Substitutions in a nanobody against a fungal Aim1-like protein

A glutamate stood out on the helical face of this target, with a leucine and a valine beside it and an arginine one turn away. The target was a protein from saccharomyceta, or possibly one domain of it, similar to Altered inheritance of mitochondria protein 1 (P39724). All structures and binding effects here were computed, and none was measured.

Target sequence: MLRLYRSFSTTVRRLNLAPPAELDAQELHVFKKLNAALEPTRLQVQDISGGCGSMYAIEIASSKFKGIPMVKQHRLVNEVIAEEIKTWHGVRLTTKAD

Starting nanobody: EVQLVESGGGLVEAGGSLRLSCVASGLTSSIRGMAWFRQVPGQEREFVSHIFWGAGVTYYADSVKGRFTISRDNAKNAMYLQMNELKPDDTAVYYCAAQTNLSGPASVPENFDFWGQGTQVTVSS

This is the structural model for those sequences.
């Protein structure tokens, strides 16, 4: 049974990057969301609150950041994960245009 | 609940210009991004352009880069598509679309929650 060629799974829902195997559920959710929306070349998502889900570090490199200042790059990331950030105490963002 | 109404379509000669408008009403504070798609009968909807509603950052399909410009007017809850150097291949029904969640690629129609009824653009040679 080949499910790779369903209309949504073959062309438009593929992630640019494979998620690391060791991500917890929230890290994975955030990873998949950023991967799909911003099509990064490099992405790390880490709960830095000791597993409490309240503080995250995110490193992301994307060509979608080309030509826009760092403040707007961060604003883009914040907009993609706006609903998730509402439940966090903080986020450390590192963005890079490539 | 968001309602979208497109306008500005019509018949234009190749090389000409048109400006499409899309006015949003209803729960517009929920909008996170907006896009233009186009469709030729018998084909799937094709991505044209996207704008992230908060940051105002814009993206374009390769086929329209340099010719089309997406913009917004937050006070009017409106999005525009300025189409210059129109070609017969640009003939289509143009749809505006809005998304309340940025959880997937902007080029995928299924990631948009609300759609206008479409406006016809016809480019004669």
């Amino acid at each position: 049974m080949l499910r790779l060629y369903r209309s949504f799974s073959t062309t438009v829902r593929r992630l640019n990057l494979a998620p690391p195997a060791e991500l917890d559920a929230q890290e994975l959710h955030v990873f998949k969301k950023l991967n799909a929306a911003l099509e990064p070349t490099r992405l790390q998502v880490q709960d830095i609150s000791g597993g409490c889900g309240s503080m995250y570090a995110i490193e992301i490199a994307s060509s979608k950041f080309k030509g826009i200042p760092m403040v707007k790059q961060h604003r883009l990331v914040n907009e993609v994960i706006a609903e998730e950030i509402k439940t966090w105490h903080g986020v450390r963002l590192t963005t890079k245009a490539d | 609940e968001v309602q979208l109404v497109e306008s500005g379509g019509g018949l234009v000669e190749a090389g000409g210009s048109l400006r499409l408008s899309c006015v949003a009403s209803g729960l517009t504070s929920s909008i996170r991004g907006m896009a233009w798609f186009r469709q030729v009968p018998g084909q799937e909807r094709e991505f044209v352009s996207h704008i992230f509603w908060g940051a105002g950052v814009t993206y374009y399909a390769d086929s329209v880069k340099g010719r089309f410009t997406i913009s917004r007017d937050n006070a009017k809850n409106a999005m525009y598509l300025q189409m210059n150097e129109l070609k017969p291949d640009d003939t289509a029904v143009y749809y505006c679309a809005a998304q309340t969640n940025l959880s997937g690629p902007a080029s995928v129609p299924e990631n948009f929650d609300f759609w206008g009824q479409g406006t016809q653009v016809t480019v004669s040679s």

Residues were numbered sequentially along each chain, without an antibody numbering scheme. The nanobody met the target through CDR2 and CDR3. Each trial was built on and compared with the reference, the best design up to that point.

Trial 1 put arginine in place of Gly54 and glutamate in place of Ala55 in CDR2. The glycine had grazed the target's Arg75 and Glu79, while the alanine lay against Arg75 and hydrogen-bonded to Glu79 through its backbone. With these introduced, the predicted complex was far weaker. No reliable pose emerged. Arginine may have strained the turn, or the new glutamate may have been repelled by Glu79.

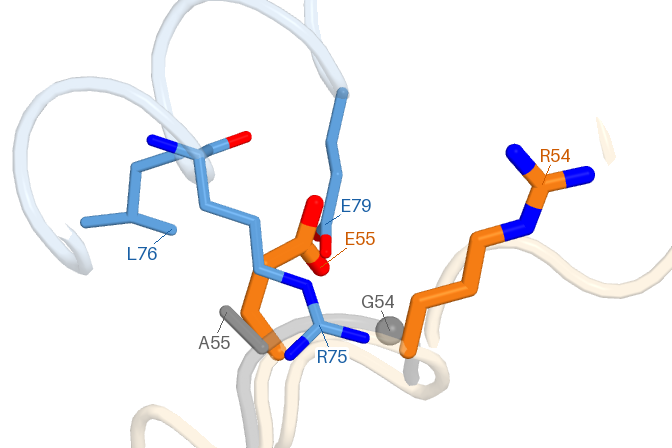
Arg54 and Glu55 overlaid on the reference pose near the target's Arg75, Leu76 and Glu79, with old side chains gray, new ones orange and target residues blue. In every panel, a dashed line is a polar contact in that particular model; a bond that most other predictions lack is treated as absent in the text.

Trial 2 used isoleucine in place of Phe52, which rested on the target's Leu76, and serine in place of CDR3's Pro105, which rested on its Ala36. The pair was a large predicted loss for binding. The model could not place the nanobody confidently, perhaps for want of the flat aromatic ring or the proline's rigidity.

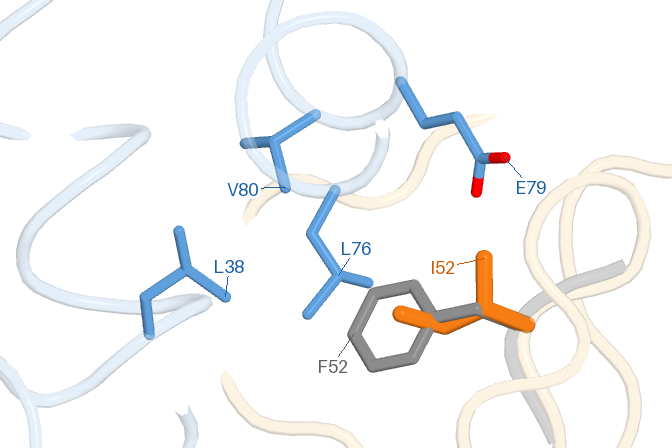
Ile52 overlaid on the reference pose near the target's Leu38, Leu76, Glu79 and Val80.

Trial 3 introduced glutamate in place of Tyr59 in CDR2 and aspartate in place of Gly104 in CDR3. The tyrosine had lain along the target's Lys64 and hydrogen-bonded to its backbone; the glycine had brushed Ala36 and Ala37. With these swapped in, the nanobody was modelled as a far weaker binder. Its position became uncertain. Glutamate cannot donate tyrosine's hydrogen bond, and aspartate probably suited the small nonpolar patch poorly.

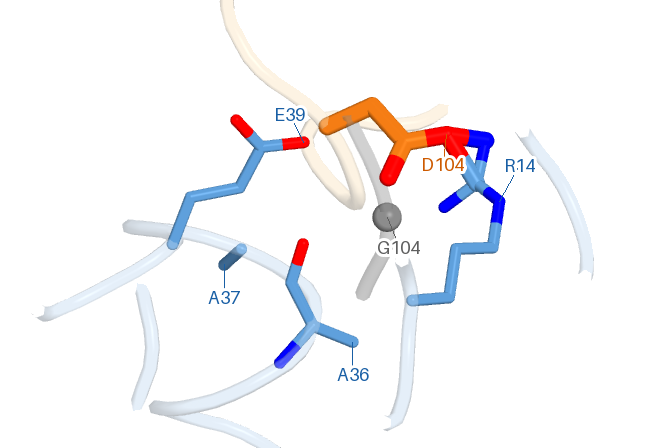
Asp104 with the target's Arg14, Ala36, Ala37 and Glu39.

Trial 4 placed isoleucine in place of Tyr59, the partner of the target's Lys64, and aspartate in place of Asn101, which skimmed its Lys33. The computed complex was much weaker and lacked a dependable pose. Isoleucine has no hydroxyl to reach the target's backbone, and any attraction between aspartate and Lys33 apparently did not compensate.

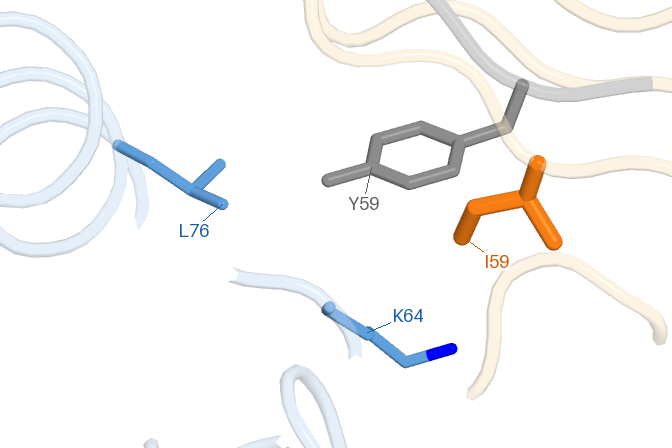
Ile59 with the target's Lys64 and Leu76.

Trial 5 had leucine in place of Phe52, over the target's Leu76, and valine in place of Glu110, a CDR3 residue with no lasting target contact. This was a heavy loss for predicted binding, with no settled pose. Greasiness alone may not have replaced the ring, though the valine could also have disturbed CDR3.

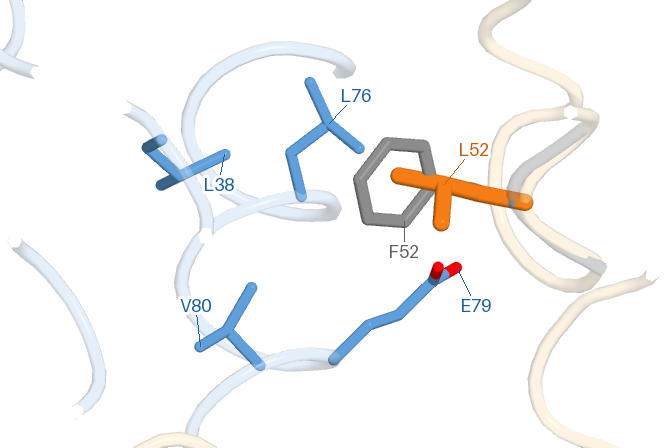
Leu52 overlaid on the reference pose near the target's Leu38, Leu76, Glu79 and Val80.

Trial 6 put glutamate in place of Ser103, which touched the target's Lys33, and serine in place of Asn111, which hydrogen-bonded to its Arg13. The nanobody ended up a much weaker predicted binder. No trustworthy pose showed a salt bridge to Lys33, and serine may have been too short to reach Arg13.

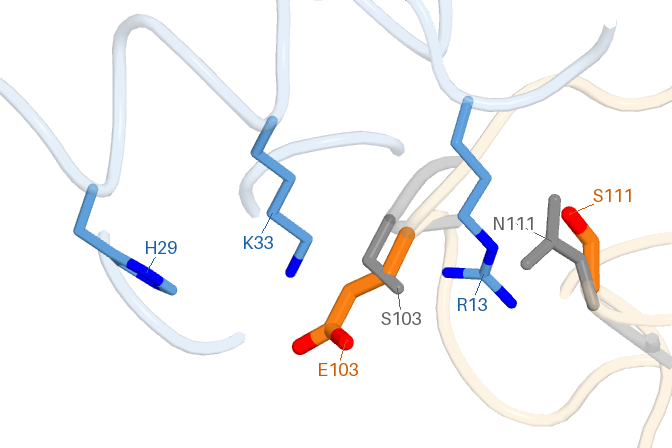
Glu103 and Ser111 overlaid on the reference pose near the target's Arg13, His29 and Lys33.

Trial 7 used arginine in place of Tyr59, beside the target's Lys64, and leucine in place of Val108, which had no persistent target contact. Once these were introduced, the modelled complex was far weaker and its arrangement uncertain. A positive charge next to lysine was a plausible cause.

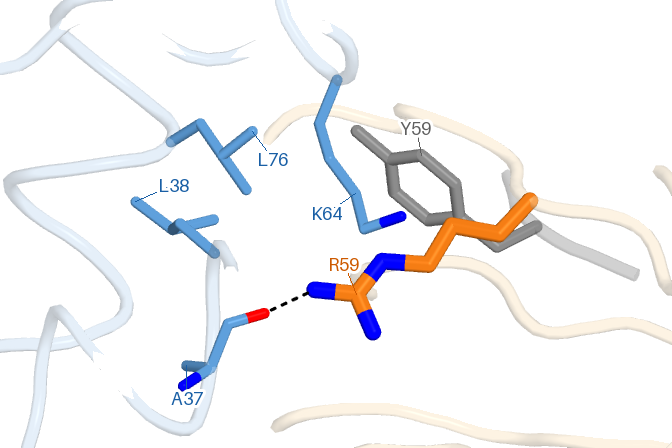
Arg59 with the target's Ala37, Leu38, Lys64 and Leu76.

Trial 8 introduced tyrosine in place of Leu102, which sat against the target's Glu79 and Val80, and alanine in place of Val108, which lay off the interface. The pair was a predicted gain for binding and became the reference. Tyr102 kept both contacts and added a hydrogen bond to Glu79, while Ala108 made no steady contact. The backbone of the nanobody's Trp53 also bonded to Glu79, although Ser103 and Pro105 lost their packing on the target's Lys33 and Ala36. A ring with a hydroxyl plausibly suited this mixed nonpolar and acidic spot, but neither substitution was tested alone.

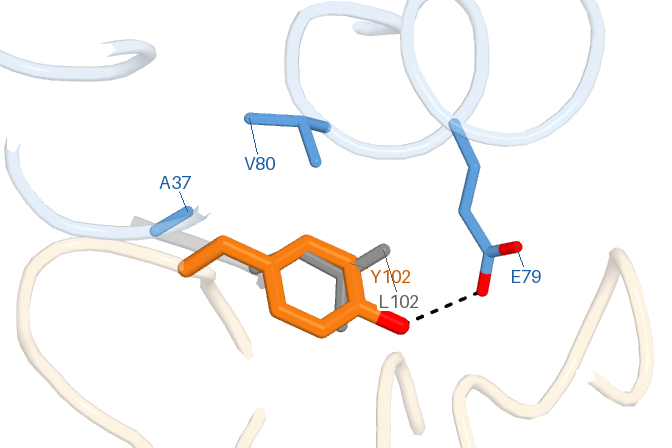
Tyr102 in place of leucine, with the target's Ala37, Glu79 and Val80.

Trial 9 placed tryptophan in place of Phe52, now against the target's Leu76 and Glu79, and tyrosine in place of Val57, against its Ile68. With both swapped in, the nanobody was expected to bind far more weakly. No confident placement was found, and two enlarged side chains may have crowded CDR2.

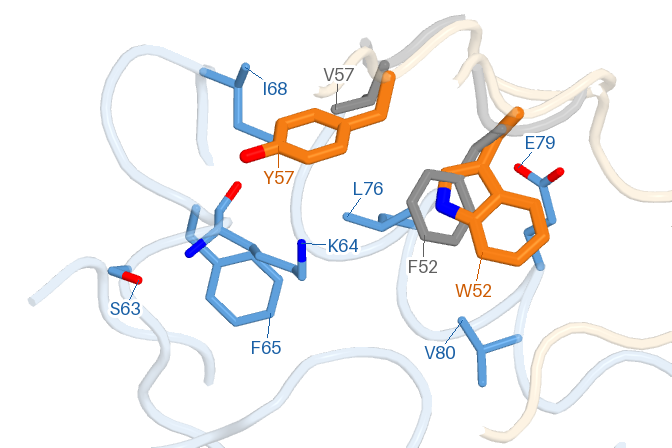
Trp52 and Tyr57 overlaid on the reference pose near the target's Lys64, Ile68, Leu76 and Glu79.

Trial 10 had leucine in place of CDR1's Arg32, which formed a salt bridge with the target's Glu83, and arginine in place of Gly54, whose backbone now bonded to its Glu79. The predicted complex was much weaker, with no reliable pose. Arg54 had also featured in trial 1, suggesting that the turn needed glycine's flexibility or small size.

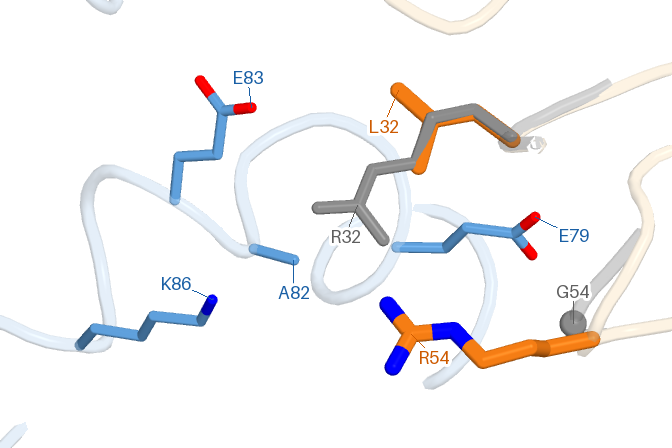
Leu32 and Arg54 overlaid on the reference pose near the target's Glu79, Glu83 and Lys86.

Trial 11 put lysine in place of Arg32, the partner of the target's Glu83, and leucine in place of Phe52, on its Leu76 and Glu79. This was a large computed loss for binding, and the pose was unresolved. Lysine preserved the charge, so the missing ring, as in trial 5, seemed the likelier cause.

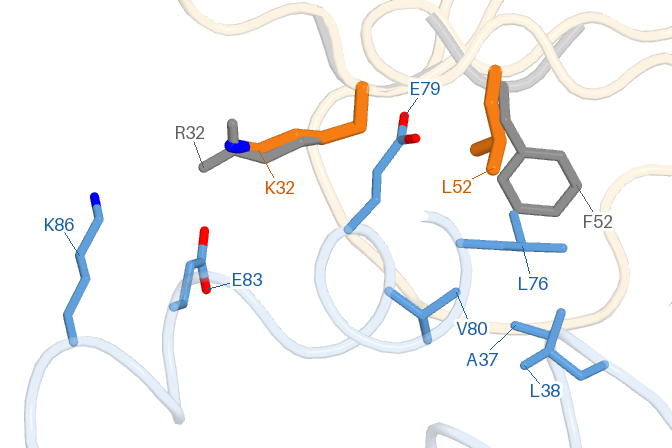
Lys32 and Leu52 overlaid on the reference pose near the target's Leu76, Glu79, Val80 and Glu83.

Trial 12 used threonine in place of Gly104, which lightly touched the target's Ala36 and Ala37, and alanine in place of Glu110, which had no steady partner. The nanobody came out a far weaker predicted binder, without a convincing pose. There may have been no room for a side chain at position 104.

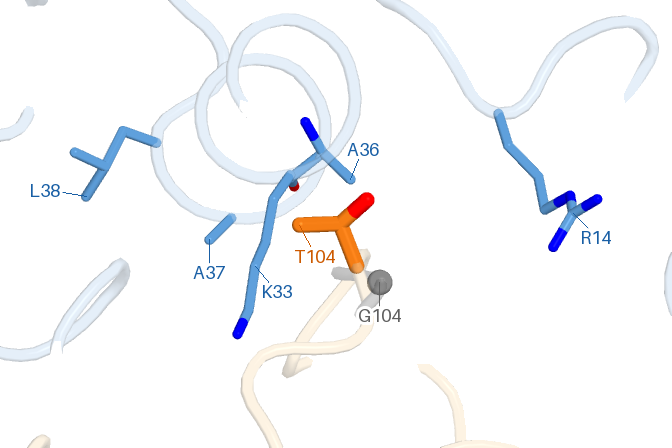
Thr104 overlaid on the reference pose near the target's Lys33, Ala36 and Ala37.

Trial 13 introduced glutamate in place of Gln99, a CDR3 residue without stable target contact, and leucine in place of Tyr102, which bonded to the target's Glu79 and covered Val80. The modelled complex was much weaker and could not be placed with confidence. Leucine had supported a pose in the starting design, so the new charge probably contributed, though the contacts did not explain how.

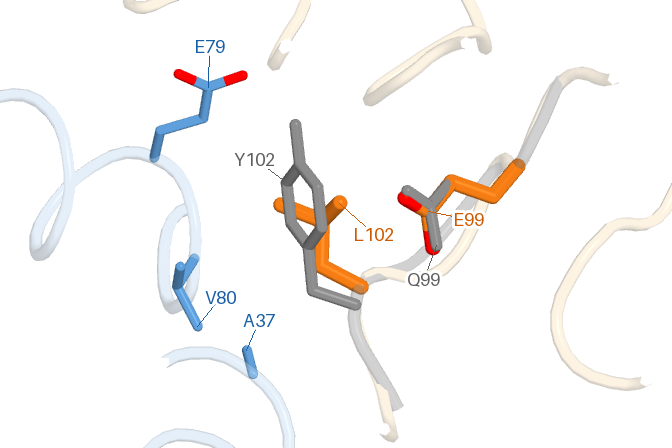
Glu99 and Leu102 overlaid on the reference pose near the target's Ala37, Glu79 and Val80.

Trial 14 placed valine in place of Phe52, on the target's Leu76 and Glu79, and serine in place of Gly104, close to its Ala36 and Ala37. The pair was a steep loss for predicted binding, leaving no firm pose. Valine probably covered too little of Leu76, and even serine may have been too large at position 104.

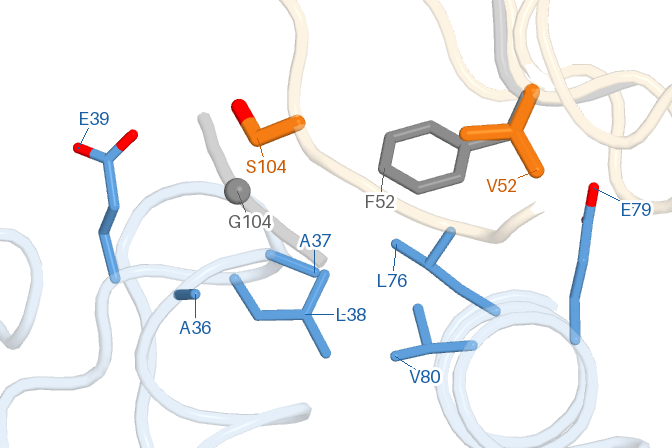
Val52 and Ser104 overlaid on the reference pose near the target's Ala36, Ala37, Leu76 and Glu79.

Trial 15 had lysine in place of Arg32, paired with the target's Glu83, and isoleucine in place of Tyr102, on its Glu79 and Val80. With these swapped in, the nanobody was computed to bind far more weakly, and its pose was doubtful. Isoleucine offered no hydroxyl, and its branching near the backbone may have fitted badly.

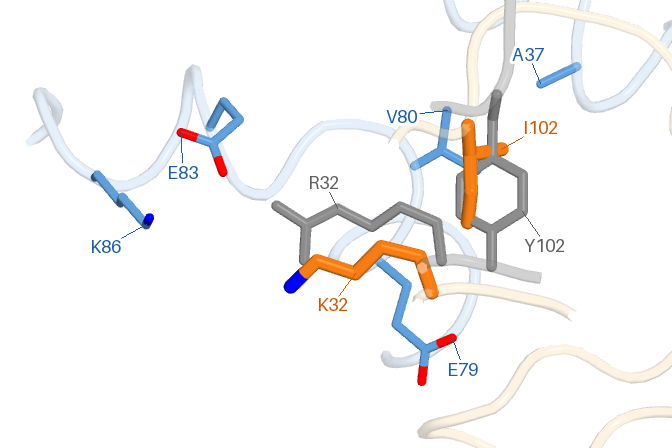
Lys32 and Ile102 with the target's Glu79, Val80 and Glu83.

Trial 16 put threonine in place of Tyr59 and leucine in place of Tyr102, removing rings that hydrogen-bonded to the target's Lys64 backbone and Glu79, respectively. The predicted complex was weaker. Thr59 only grazed Lys64, and Leu102 lay against Glu79 and Val80 without a hydrogen bond. In CDR2, Ala55 and Val57 settled on the target's Leu76, Val57 left its Ile68, and Phe52 and Trp53 lost their hold on Glu79. Because a pose survived, neither tyrosine seemed indispensable, although the lost hydrogen bonds probably mattered.

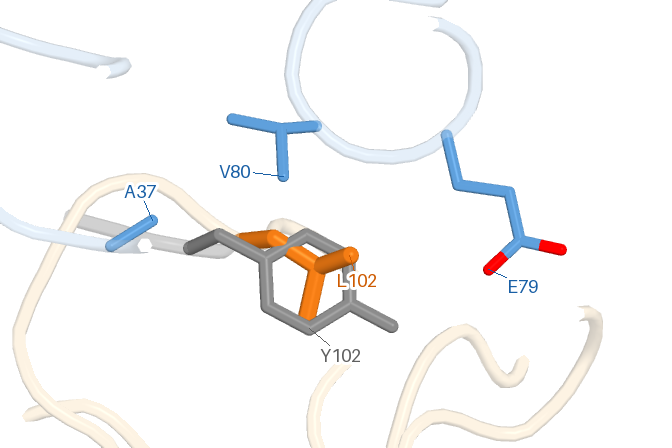
Leu102 in place of tyrosine, with the target's Ala37, Glu79 and Val80.

Trial 17 used asparagine in place of Trp53, whose backbone bonded to the target's Glu79, and tryptophan in place of Pro105, which brushed its Ala36 and Glu39. This was a large predicted loss for binding, with no secure pose. Either substitution could have reshaped its loop, and the new indole may have been too bulky.

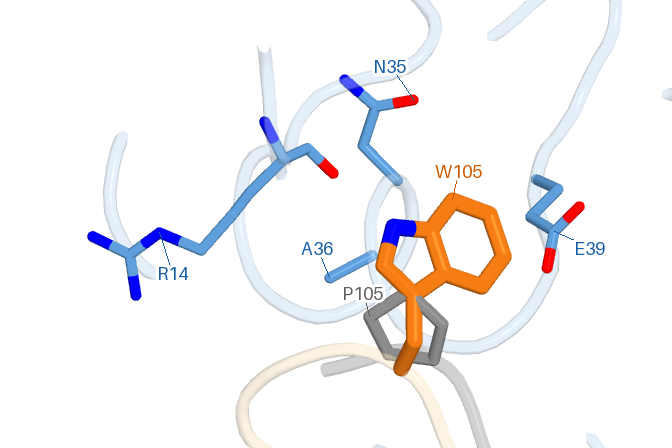
Trp105 overlaid on the reference pose near the target's Arg14, Asn35, Ala36 and Glu39.

Trial 18 introduced glutamate in place of Tyr59, along the target's Lys64, and isoleucine in place of Gly104, next to its Ala36 and Ala37. The nanobody ended up a much weaker modelled binder, with no credible pose. As in trial 3, an acid near the lysine brought no evident rescue, and a nonpolar side chain at position 104 fared no better than polar ones.

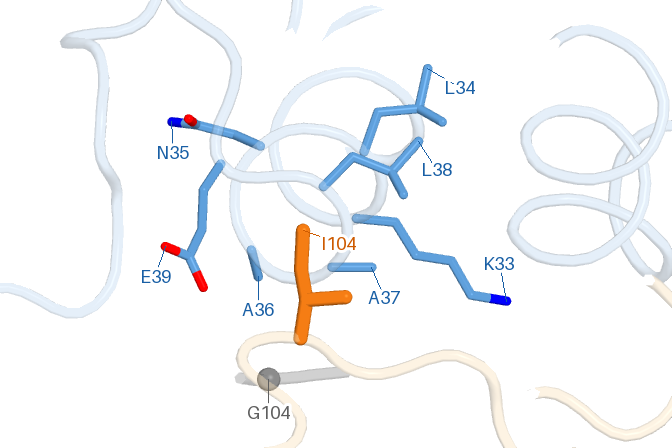
Ile104 overlaid on the reference pose near the target's Lys33, Ala36, Ala37 and Glu39.

Trial 19 placed lysine in place of Arg32, salt-bridged to the target's Glu83, and leucine in place of Ala55, which touched its Arg75 and bonded to Glu79 through the backbone. With these introduced, the predicted complex was far tighter, and the variant became the reference. Lys32 gave up the salt bridge and only skimmed Glu79. Leu55 kept alanine's contacts and also reached the target's Leu76. Val57 moved from Ile68 to Leu76, Phe52 traded Glu79 for Ala37, Tyr102 gained Lys33, and Trp53 lost its bond to Glu79. Fuller burial of Leu76 was the likeliest reason, since Lys32 had also appeared in two much weaker predicted binders, but the leucine was never tested alone.

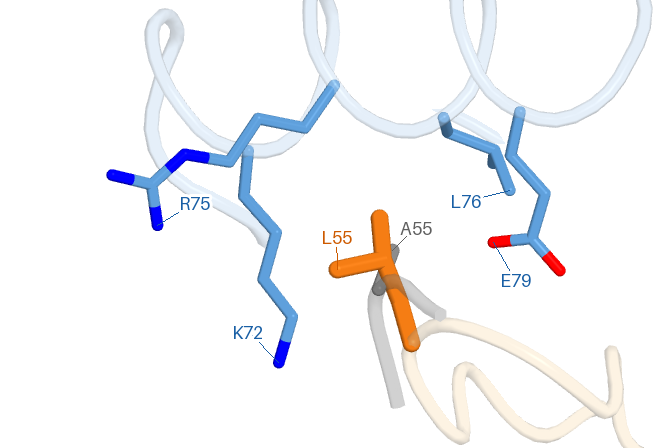
Leu55 in place of alanine, with the target's Lys72, Arg75, Leu76 and Glu79.

That design was the best overall, predicted to bind far better than the start and with a confidently modelled interface. It carried Lys32, Leu55, Tyr102 and Ala108.

Final nanobody: EVQLVESGGGLVEAGGSLRLSCVASGLTSSIKGMAWFRQVPGQEREFVSHIFWGLGVTYYADSVKGRFTISRDNAKNAMYLQMNELKPDDTAVYYCAAQTNYSGPASAPENFDFWGQGTQVTVSS

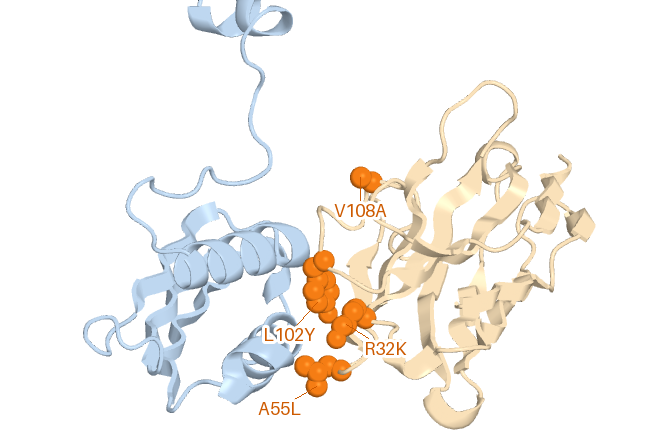
The whole final complex, with the target pale blue, the nanobody pale orange and side chains that differ from the start as orange spheres.

The predictions favored a nonpolar cover over the target's Leu76, supplied by the nanobody's Phe52, Leu55 and Val57, with the backbone at positions 54 and 55 hydrogen-bonding to the target's Glu79. They favored tyrosine at position 59, for the target's Lys64 and its backbone, and at position 102, where the ring finally lay against the target's Lys33, Ala37 and Val80 with no evident hydrogen bond. Pro105 rested on the target's Glu39, and the salt bridge to Glu83 appeared dispensable.

The predictions disfavored replacing Gly54 or Gly104, making Phe52 aliphatic or larger, putting a charge at position 59, and adding acids to the contact loops. Substitutions always came in pairs, so these cautions were firmest where a position fared poorly with several different partners, as Phe52, Tyr59 and Gly104 did.